# An antibody Fv against a bacterial translation elongation factor-like protein

A loop valine stands out on the target, a bacterial translation elongation factor-like protein. In the starting antibody Fv, aromatic rings rest against this residue while an arginine hydrogen-bonds to its backbone. The rest of the site spreads over nearby loops and strands. All structures and binding effects described here come from computation, not from measurement.

Target: MKGVRIGEVTNFFGKINVAVVKLTKELKVGDSVHFLGRNTDFQQNVTSMQVEHEAISVGKAGSEVAIKTTQRVRHGDSVYLLATEE

Starting design: VH: QVQLVQSGAEVKKPGASVKVSCKAFGYTFTSHYMHWVRQAPGQGLEWVGWIFPQDGFARYAQKFQGRVTMTRDTSISTAYMELSRLRSDDTAVYYCARSLPLGPMILDSWGQGTMVTVSS VL: DIQMTQSPSSVSASVGDRVTIACQASQYISKELNWYQQRPGKAPQLLIYKASTLQSGVPSRFSGSGSGTDFTLTINSLQPEDFATYYCQQSLSALATFGGGTKLEIK

Predicted complex (target, then binder):
């Protein structure tokens, strides 16, 4: 498996499908991620990120970023960065 | 109100490079992604890549990786696309288009296009 | 890559006709599908986003539907200005891809 753990979900806003993720490694718009937890198992491409209500394209290690998600995620879910496929 | 104005037509020889500009008006340039999309004569739309002007980070379609560079100058609200080692099949109209900063990659405003002709 | 297939490649119709254009994704994209109109000699313009939401200023004779892999654009009561090429584009990925286009011609 080529996934590297890069963060953890700390909050989820279900009306707008936005997860807050505390990053331990860098994440970029266009990366593919795997959200994985007890009741969560799906992959998606990251199409948007925000910090403090402003759009960003690169989320730095140590920051909390807001990510638009395709499905519900839950507090404590792990986030894995998937390898780029060529 | 939102307007994207591109540089004029270019004629280049194979092997050369071209740099197309796109100046943005009527919105906060650094808060929206800028895409580049091309269209060869009589053909469909082909996505080239995008740049996020706030930090300069860019993503390119696999086909153009290694030949395209997208940059910007935030002081004049202008995005650039440079394509190197031009070939005749790079002849196309090149469009800039912005997308929203959050949510789907929706291209809600387009420039007028820049014709790039590559001929020997 | 998510491939987008449009059909038909062209269609001839008269003013007042109802036209339906199809777009199929190579994988599930939920409702992350946008439609663009390109009139001859002009830049494309956003028509519909997220499968069914009309962009501001787009006439109500345009509608979009679909989810998953199969999507349609419908034009009711075709007008002269609607003779154009229509493109679908997926936005599930930050690496956008377009359909091949459907040219709508006057009969």
């Amino acid at each position: 498996m080529k996934g590297v753990r890069i963060g953890e979900v700390t909050n989820f806003f279900g009306k707008i499908n936005v997860a807050v993720v505390k990053l331990t490694k860098e994440l970029k718009v266009g990366d593919s991620v795997h959200f994985l937890g007890r009741n969560t198992d799906f992959q998606q491409n990251v199409t948007s990120m925000q910090v403090e209500h402003e759009a960003i394209s690169v989320g730095k290690a140590g920051s909390e970023v807001a990510i638009k998600t395709t499905q519900r995620v839950r507090h404590g879910d792990s986030v894995y960065l998937l390898a780029t496929e060529e | 109100q939102v307007q994207l104005v591109q540089s004029g037509a270019e004629v280049k020889k194979p092997g050369a490079s071209v740099k197309v500009s796109c100046k943005a008006f009527g919105y906060t340039f650094t808060s929206h992604y800028m895409h580049w999309v091309r269209q060869a004569p009589g053909q469909g739309l082909e996505w080239v890549g995008w740049i996020f002007p706030q930090d300069g980070f860019a993503r390119y379609a696999q086909k153009f990786q290694g030949r395209v560079t997208m940059t910007r100058d935030t002081s004049i609200s202008t995005a650039y696309m440079e394509l190197s080692r031009l070939r005749s099949d790079d002849t196309a109209v090149y469009y800039c288009a912005r997308s929203l900063p959050l949510g789907p990659m929706i291209l809600d405003s387009w420039g007028q296009g820049t014709m790039v002709t590559v001929s020997s | 890559d998510i491939q987008m297939t449009q059909s038909p490649s062209s269609v001839s119709a008269s003013v007042g006709d109802r036209v339906t254009i199809a777009c199929q994704a190579s994988q599930y994209i939920s409702k992350e599908l946008n439609w663009y109109q390109q009139r001859p000699g002009k830049a494309p313009q956003l028509l519909i986003y997220k499968a069914s939401t009309l962009q501001s200023g787009v006439p109500s004779r345009f509608s979009g539907s679909g989810s998953g892999t199969d999507f349609t654009l419908t034009i009711n009561s075709l007008q002269p200005e609607d003779f154009a090429t229509y493109y679908c584009q997926q936005s599930l990925s930050a690496l956008a891809t377009f359909g091949g286009g459907t040219k709508l011609e006057i009969k």

Residues are numbered sequentially along each chain, with no antibody scheme. Binder residues carry the label VH or VL, and unlabelled residues, such as that valine, V29, belong to the target. Each trial edits the working design, the best so far, and is compared with it.

## 1. VH F52V and VL A94Y

VH F52, in CDR-H2, lies against the target loop of A55, I56 and S57. VL A94, in CDR-L3, touches T47 and hydrogen-bonds through its backbone to N45. With valine and tyrosine in their respective places, predicted affinity falls.

The variant has no reliable modelled pose. Valine may cover too little of the loop, or tyrosine may crowd its neighbours, but the effects cannot be separated. Neither edit is kept.

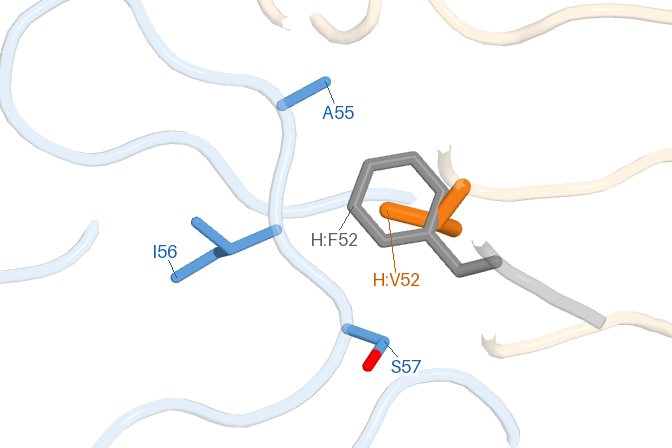
VH F52V beside A55, I56 and S57, with the old side chain in gray, the new one in orange and target residues in blue. Here and below, any dashes link polar atoms that lie close in one sampled model; only those that persist from model to model count as bonds in the text.

## 2. VH G103R and VL S91R

Arginines replace VH G103, a CDR-H3 residue with no steady target contact, and VL S91, which grazes T47 from CDR-L3. The pair is strongly disfavored by the calculation.

The new contacts are uncertain. One possible cause is the added positive charge, since VL K50 already sits near the like-charged K68 of the target.

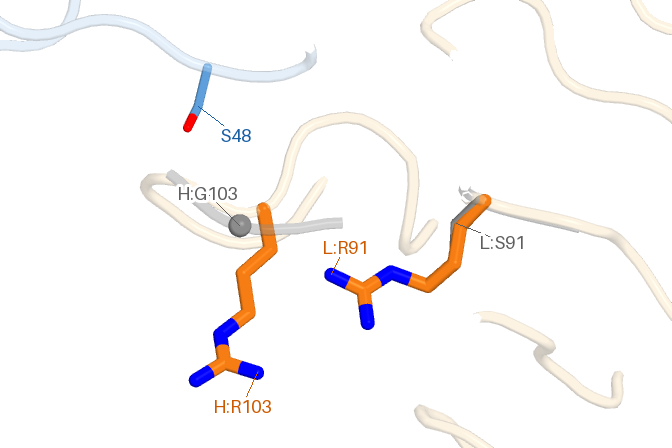
VH G103R and VL S91R with target S48, the variant laid onto the earlier design's pose.

## 3. VH F52I

Isoleucine replaces the VH F52 ring that covers A55, I56 and S57. Predicted affinity decreases sharply.

The complex cannot be placed with confidence, but this lone edit suggests that a branched aliphatic group is a poor substitute for a flat ring. Why the loss exceeds that of trial 1 is unexplained.

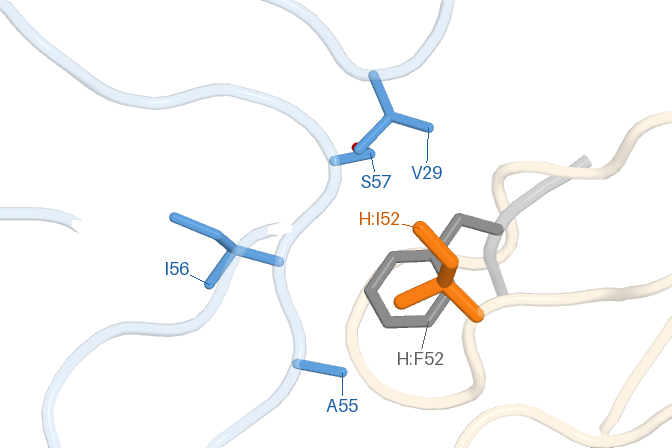
VH F52I with target V29, A55, I56 and S57.

## 4. VH L102Y and VL A94E

VH L102, which brushes Q50 from CDR-H3, becomes tyrosine, and VL A94, beside N45 and T47, becomes glutamate. The variant ranks far lower.

No dependable pose emerges. Burying a carboxylate where a methyl group sat could be costly, though the bulkier tyrosine could equally be responsible.

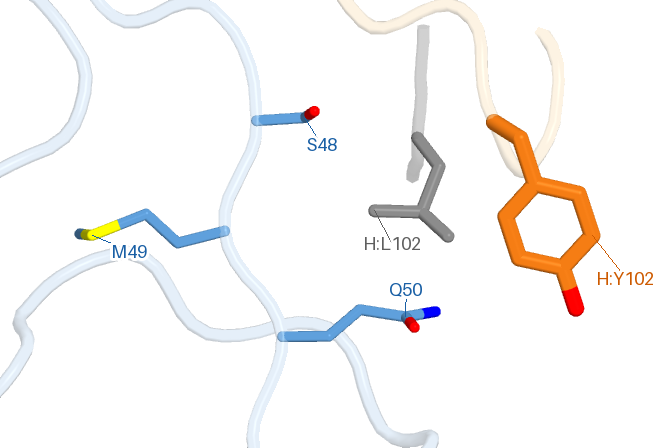
VH L102Y with target S48, M49 and Q50, the variant superimposed on the earlier design's pose.

## 5. VH S31P and VL A94L

Proline replaces VH S31, in light contact with A55 from CDR-H1, while leucine replaces VL A94 against N45 and T47. The predicted effect is strongly negative.

The binding geometry is unresolved. Proline may distort its loop, and leucine may not fit. Every variant that enlarges VL A94 ranks lower, which hints at limited room, but each also carries another edit.

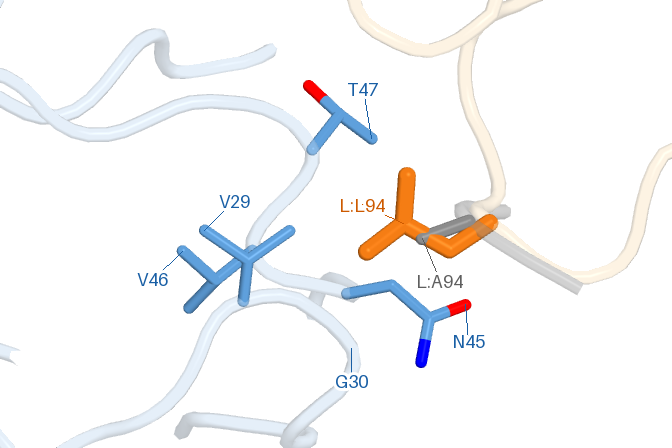
VL A94L with target V29, G30, N45, V46 and T47.

## 6. VH D55H and VH R59F

Both edits put rings into CDR-H2. VH D55 hydrogen-bonds to S57, while VH R59 bonds to the V29 backbone, rests on G30 and forms a salt bridge with D31. Predicted affinity falls steeply.

There is no trustworthy pose to inspect, but phenylalanine cannot supply arginine's polar interactions, and histidine may not reproduce the aspartate's bond. The starting Fv remains the working design.

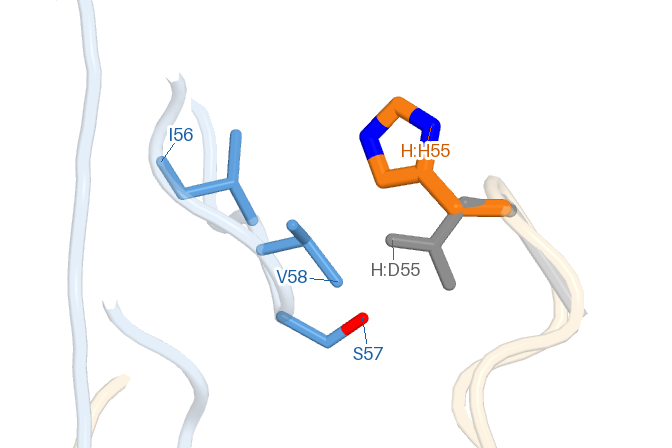
VH D55H with target I56, S57 and V58, the variant overlaid on the earlier design's pose.

## 7. VL L92Y

VL L92, in CDR-L3, only skims N45, T47 and T70. When it becomes tyrosine, predicted affinity rises sharply.

The new side chain packs against T70. Its long, flat ring probably turns a glancing contact into a well-fitted one. The edit enters the working design.

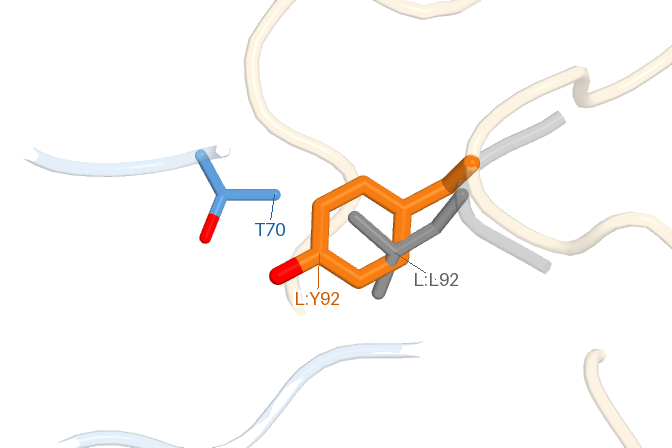
VL L92Y with target T70.

## 8. VH Q54K and VH S99G

Lysine replaces VH Q54 in CDR-H2, and glycine replaces VH S99 in CDR-H3. Neither original residue touches the target consistently. Predicted affinity increases.

VH K54 forms a salt bridge with E54 of the target. VH G99 makes no steady contact, and VH L102 loses its packing against Q50. The charge pair is the most visible explanation, although glycine could contribute by altering the loop's shape. Both edits are carried forward.

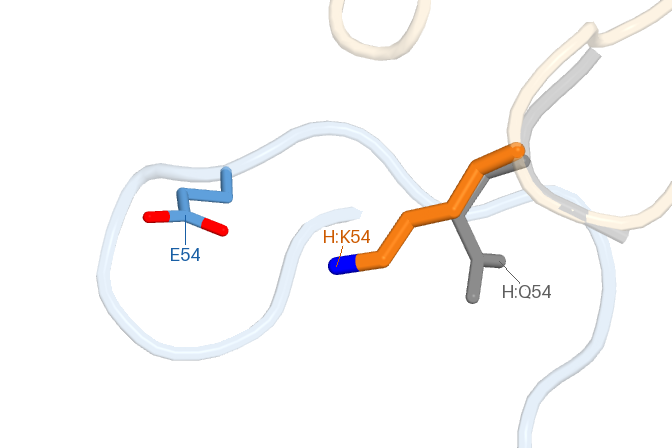
VH Q54K with target E54.

## 9. VH F52L

Leucine takes the place of VH F52 over A55, I56 and S57. This variant ranks lower than the working design.

Leucine reaches the same residues, and VH D55 gains a bond to the S57 backbone, but VH Y33 no longer packs against S57. Together with the valine and isoleucine variants, this suggests that the loop prefers a broad aromatic face. Phenylalanine stays.

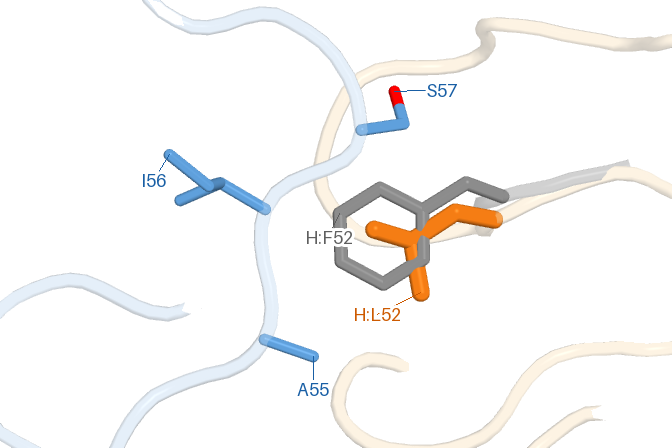
VH F52L with target A55, I56 and S57.

## 10. VL Y92K

VL Y92, whose ring rests on T70, is changed to lysine. The edit is disfavored by the calculation.

Lysine makes only marginal contact with N45, T47 and T70, much as leucine did. Length alone seems insufficient, and the rigid surface of tyrosine probably matters more. Tyrosine is retained.

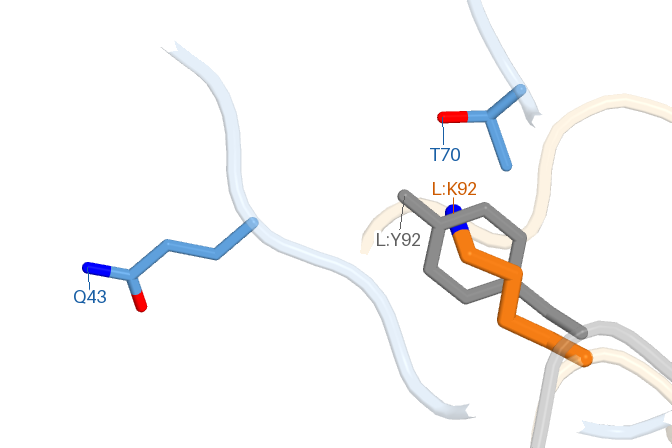
VL Y92K with target Q43 and T70.

## 11. VH R59Y

Tyrosine replaces VH R59, which engages the V29 backbone, G30 and D31. Predicted affinity decreases greatly.

Tyrosine still lies against G30, but the hydrogen bond and salt bridge are gone, and renewed packing of VH L102 on Q50 does not compensate. Arginine's value here appears to lie in its charged, hydrogen-bonding tip, a reading that also fits trial 6.

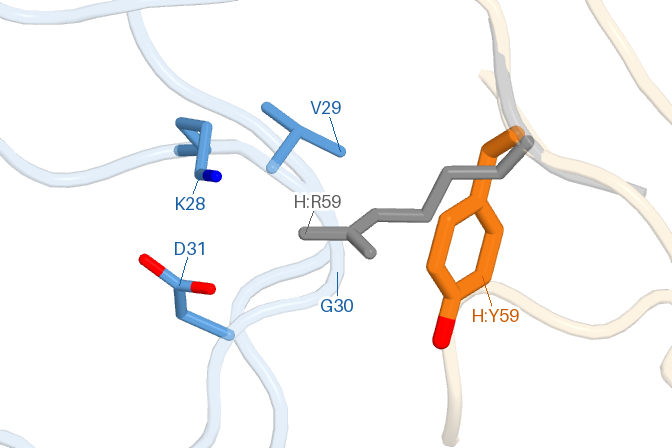
VH R59Y with target K28, V29, G30 and D31.

## 12. VH D55V

VH D55, a hydrogen-bond partner of S57, becomes valine. The predicted effect is negative.

Valine just brushes S57, and its side chain cannot accept a hydrogen bond. The serine probably needs a polar partner here, and the working design keeps its aspartate.

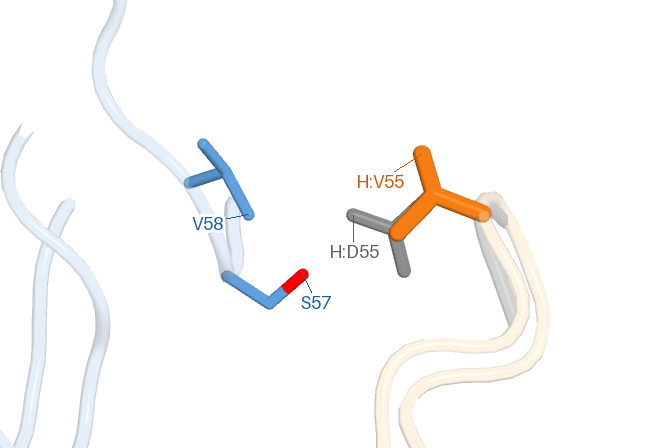
VH D55V with target S57 and V58.

## 13. VH F57L and VL S91R

VH F57, in CDR-H2, spans K28, S57 and V58, while VL S91 lightly touches T47. With leucine at the first position and arginine at the second, predicted affinity falls.

Leucine holds K28 and S57 but loses V58. VL R91 approaches K68 while VL K50 is no longer near it, exchanging one like-charge encounter for another, and VH L102 regains Q50. Reduced packing or repulsion could explain the result, the latter also fitting trial 2. Neither edit is adopted.

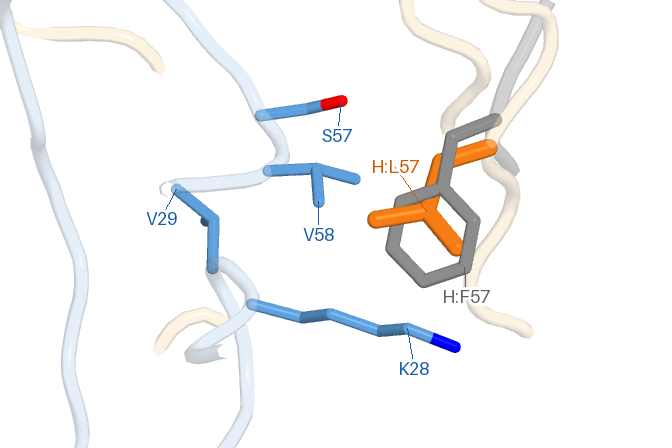
VH F57L with target K28, V29, S57 and V58.

## 14. VH P104S

Serine replaces VH P104, a CDR-H3 residue seated against S48. The variant ranks far lower.

Serine hydrogen-bonds to the T47 backbone, but the S48 packing disappears, as does the contact of VH F57 with V58. Proline may both fill space and hold the loop in shape, roles that a new hydrogen bond seems unable to replace. It stays in the working design.

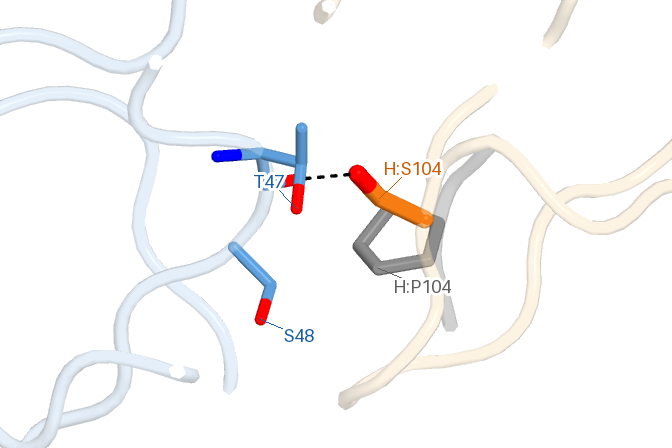
VH P104S with target T47 and S48.

## 15. VH Y33F and VH G103E

VH Y33, in CDR-H1, touches V29 and S57 and hydrogen-bonds to the I56 backbone. It becomes phenylalanine, while VH G103, still without a steady partner, becomes glutamate. The pair is favored by the calculation.

Phenylalanine preserves the packing but gives up the hydrogen bond. VH E103 lies along K68 and forms a salt bridge with it, while VH L102 gains a backbone hydrogen bond to S48 and packs against Q50. Charge complementarity is a plausible reason, consistent with the loss when arginine occupies VH 103 in trial 2, but neither edit is tested alone. Both are kept.

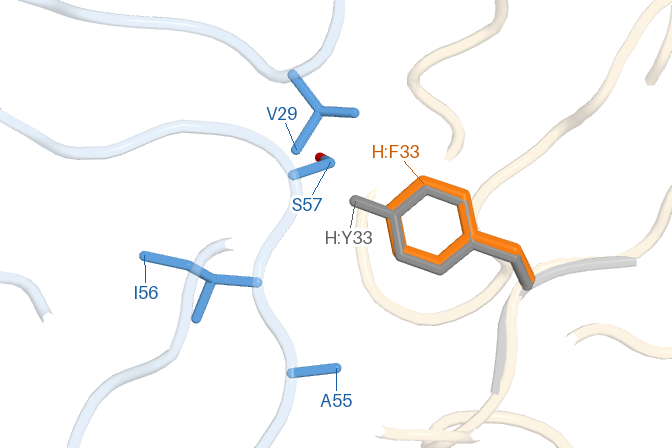
VH Y33F with target V29, A55, I56 and S57.

## The resulting design

The best design overall comes from trial 15 and ranks far higher than the start in predicted affinity. It carries VH Y33F, VH Q54K, VH S99G, VH G103E and VL L92Y.

Final design: VH: QVQLVQSGAEVKKPGASVKVSCKAFGYTFTSHFMHWVRQAPGQGLEWVGWIFPKDGFARYAQKFQGRVTMTRDTSISTAYMELSRLRSDDTAVYYCARGLPLEPMILDSWGQGTMVTVSS VL: DIQMTQSPSSVSASVGDRVTIACQASQYISKELNWYQQRPGKAPQLLIYKASTLQSGVPSRFSGSGSGTDFTLTINSLQPEDFATYYCQQSYSALATFGGGTKLEIK

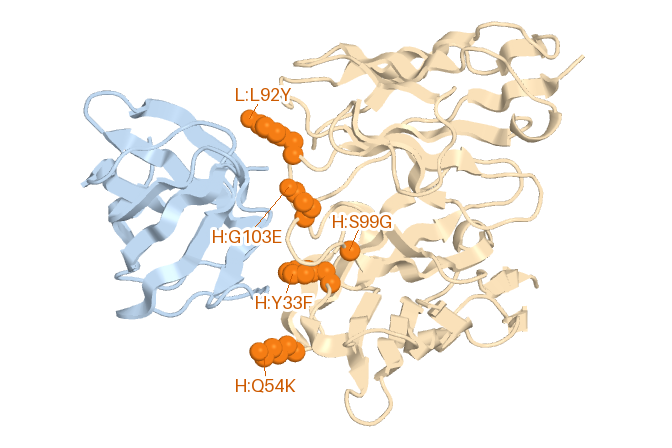
The final complex, with the target in pale blue, the binder in pale orange and side chains that differ from the start as orange spheres.

## What this target wants from a binder

The predictions favor aromatic faces against the target's loops. Single edits support VH F52 over A55, I56 and S57, and VL Y92 on T70. In the confidently modelled final interface, VH F33 and VH W50 also cover V29, and VH F57 reaches K28, S57 and V58.

Around these rings, they favor matched polar groups: VH R59 for D31 and the V29 backbone, and VH D55 for S57. Paired edits give less direct support to a positive side chain at VH 54, facing E54, and a negative one at VH 103, joining VL E32 at K68. Along the stretch from N45 to S48, proline is preferred at VH 104, and probably a small residue at VL 94.

The calculation disfavors aliphatic replacements at VH 52, aromatic ones at VH 59, valine at VH 55, lysine at VL 92 and serine at VH 104. More tentatively, it argues against bulk at VL 94 and added positive charge near K68.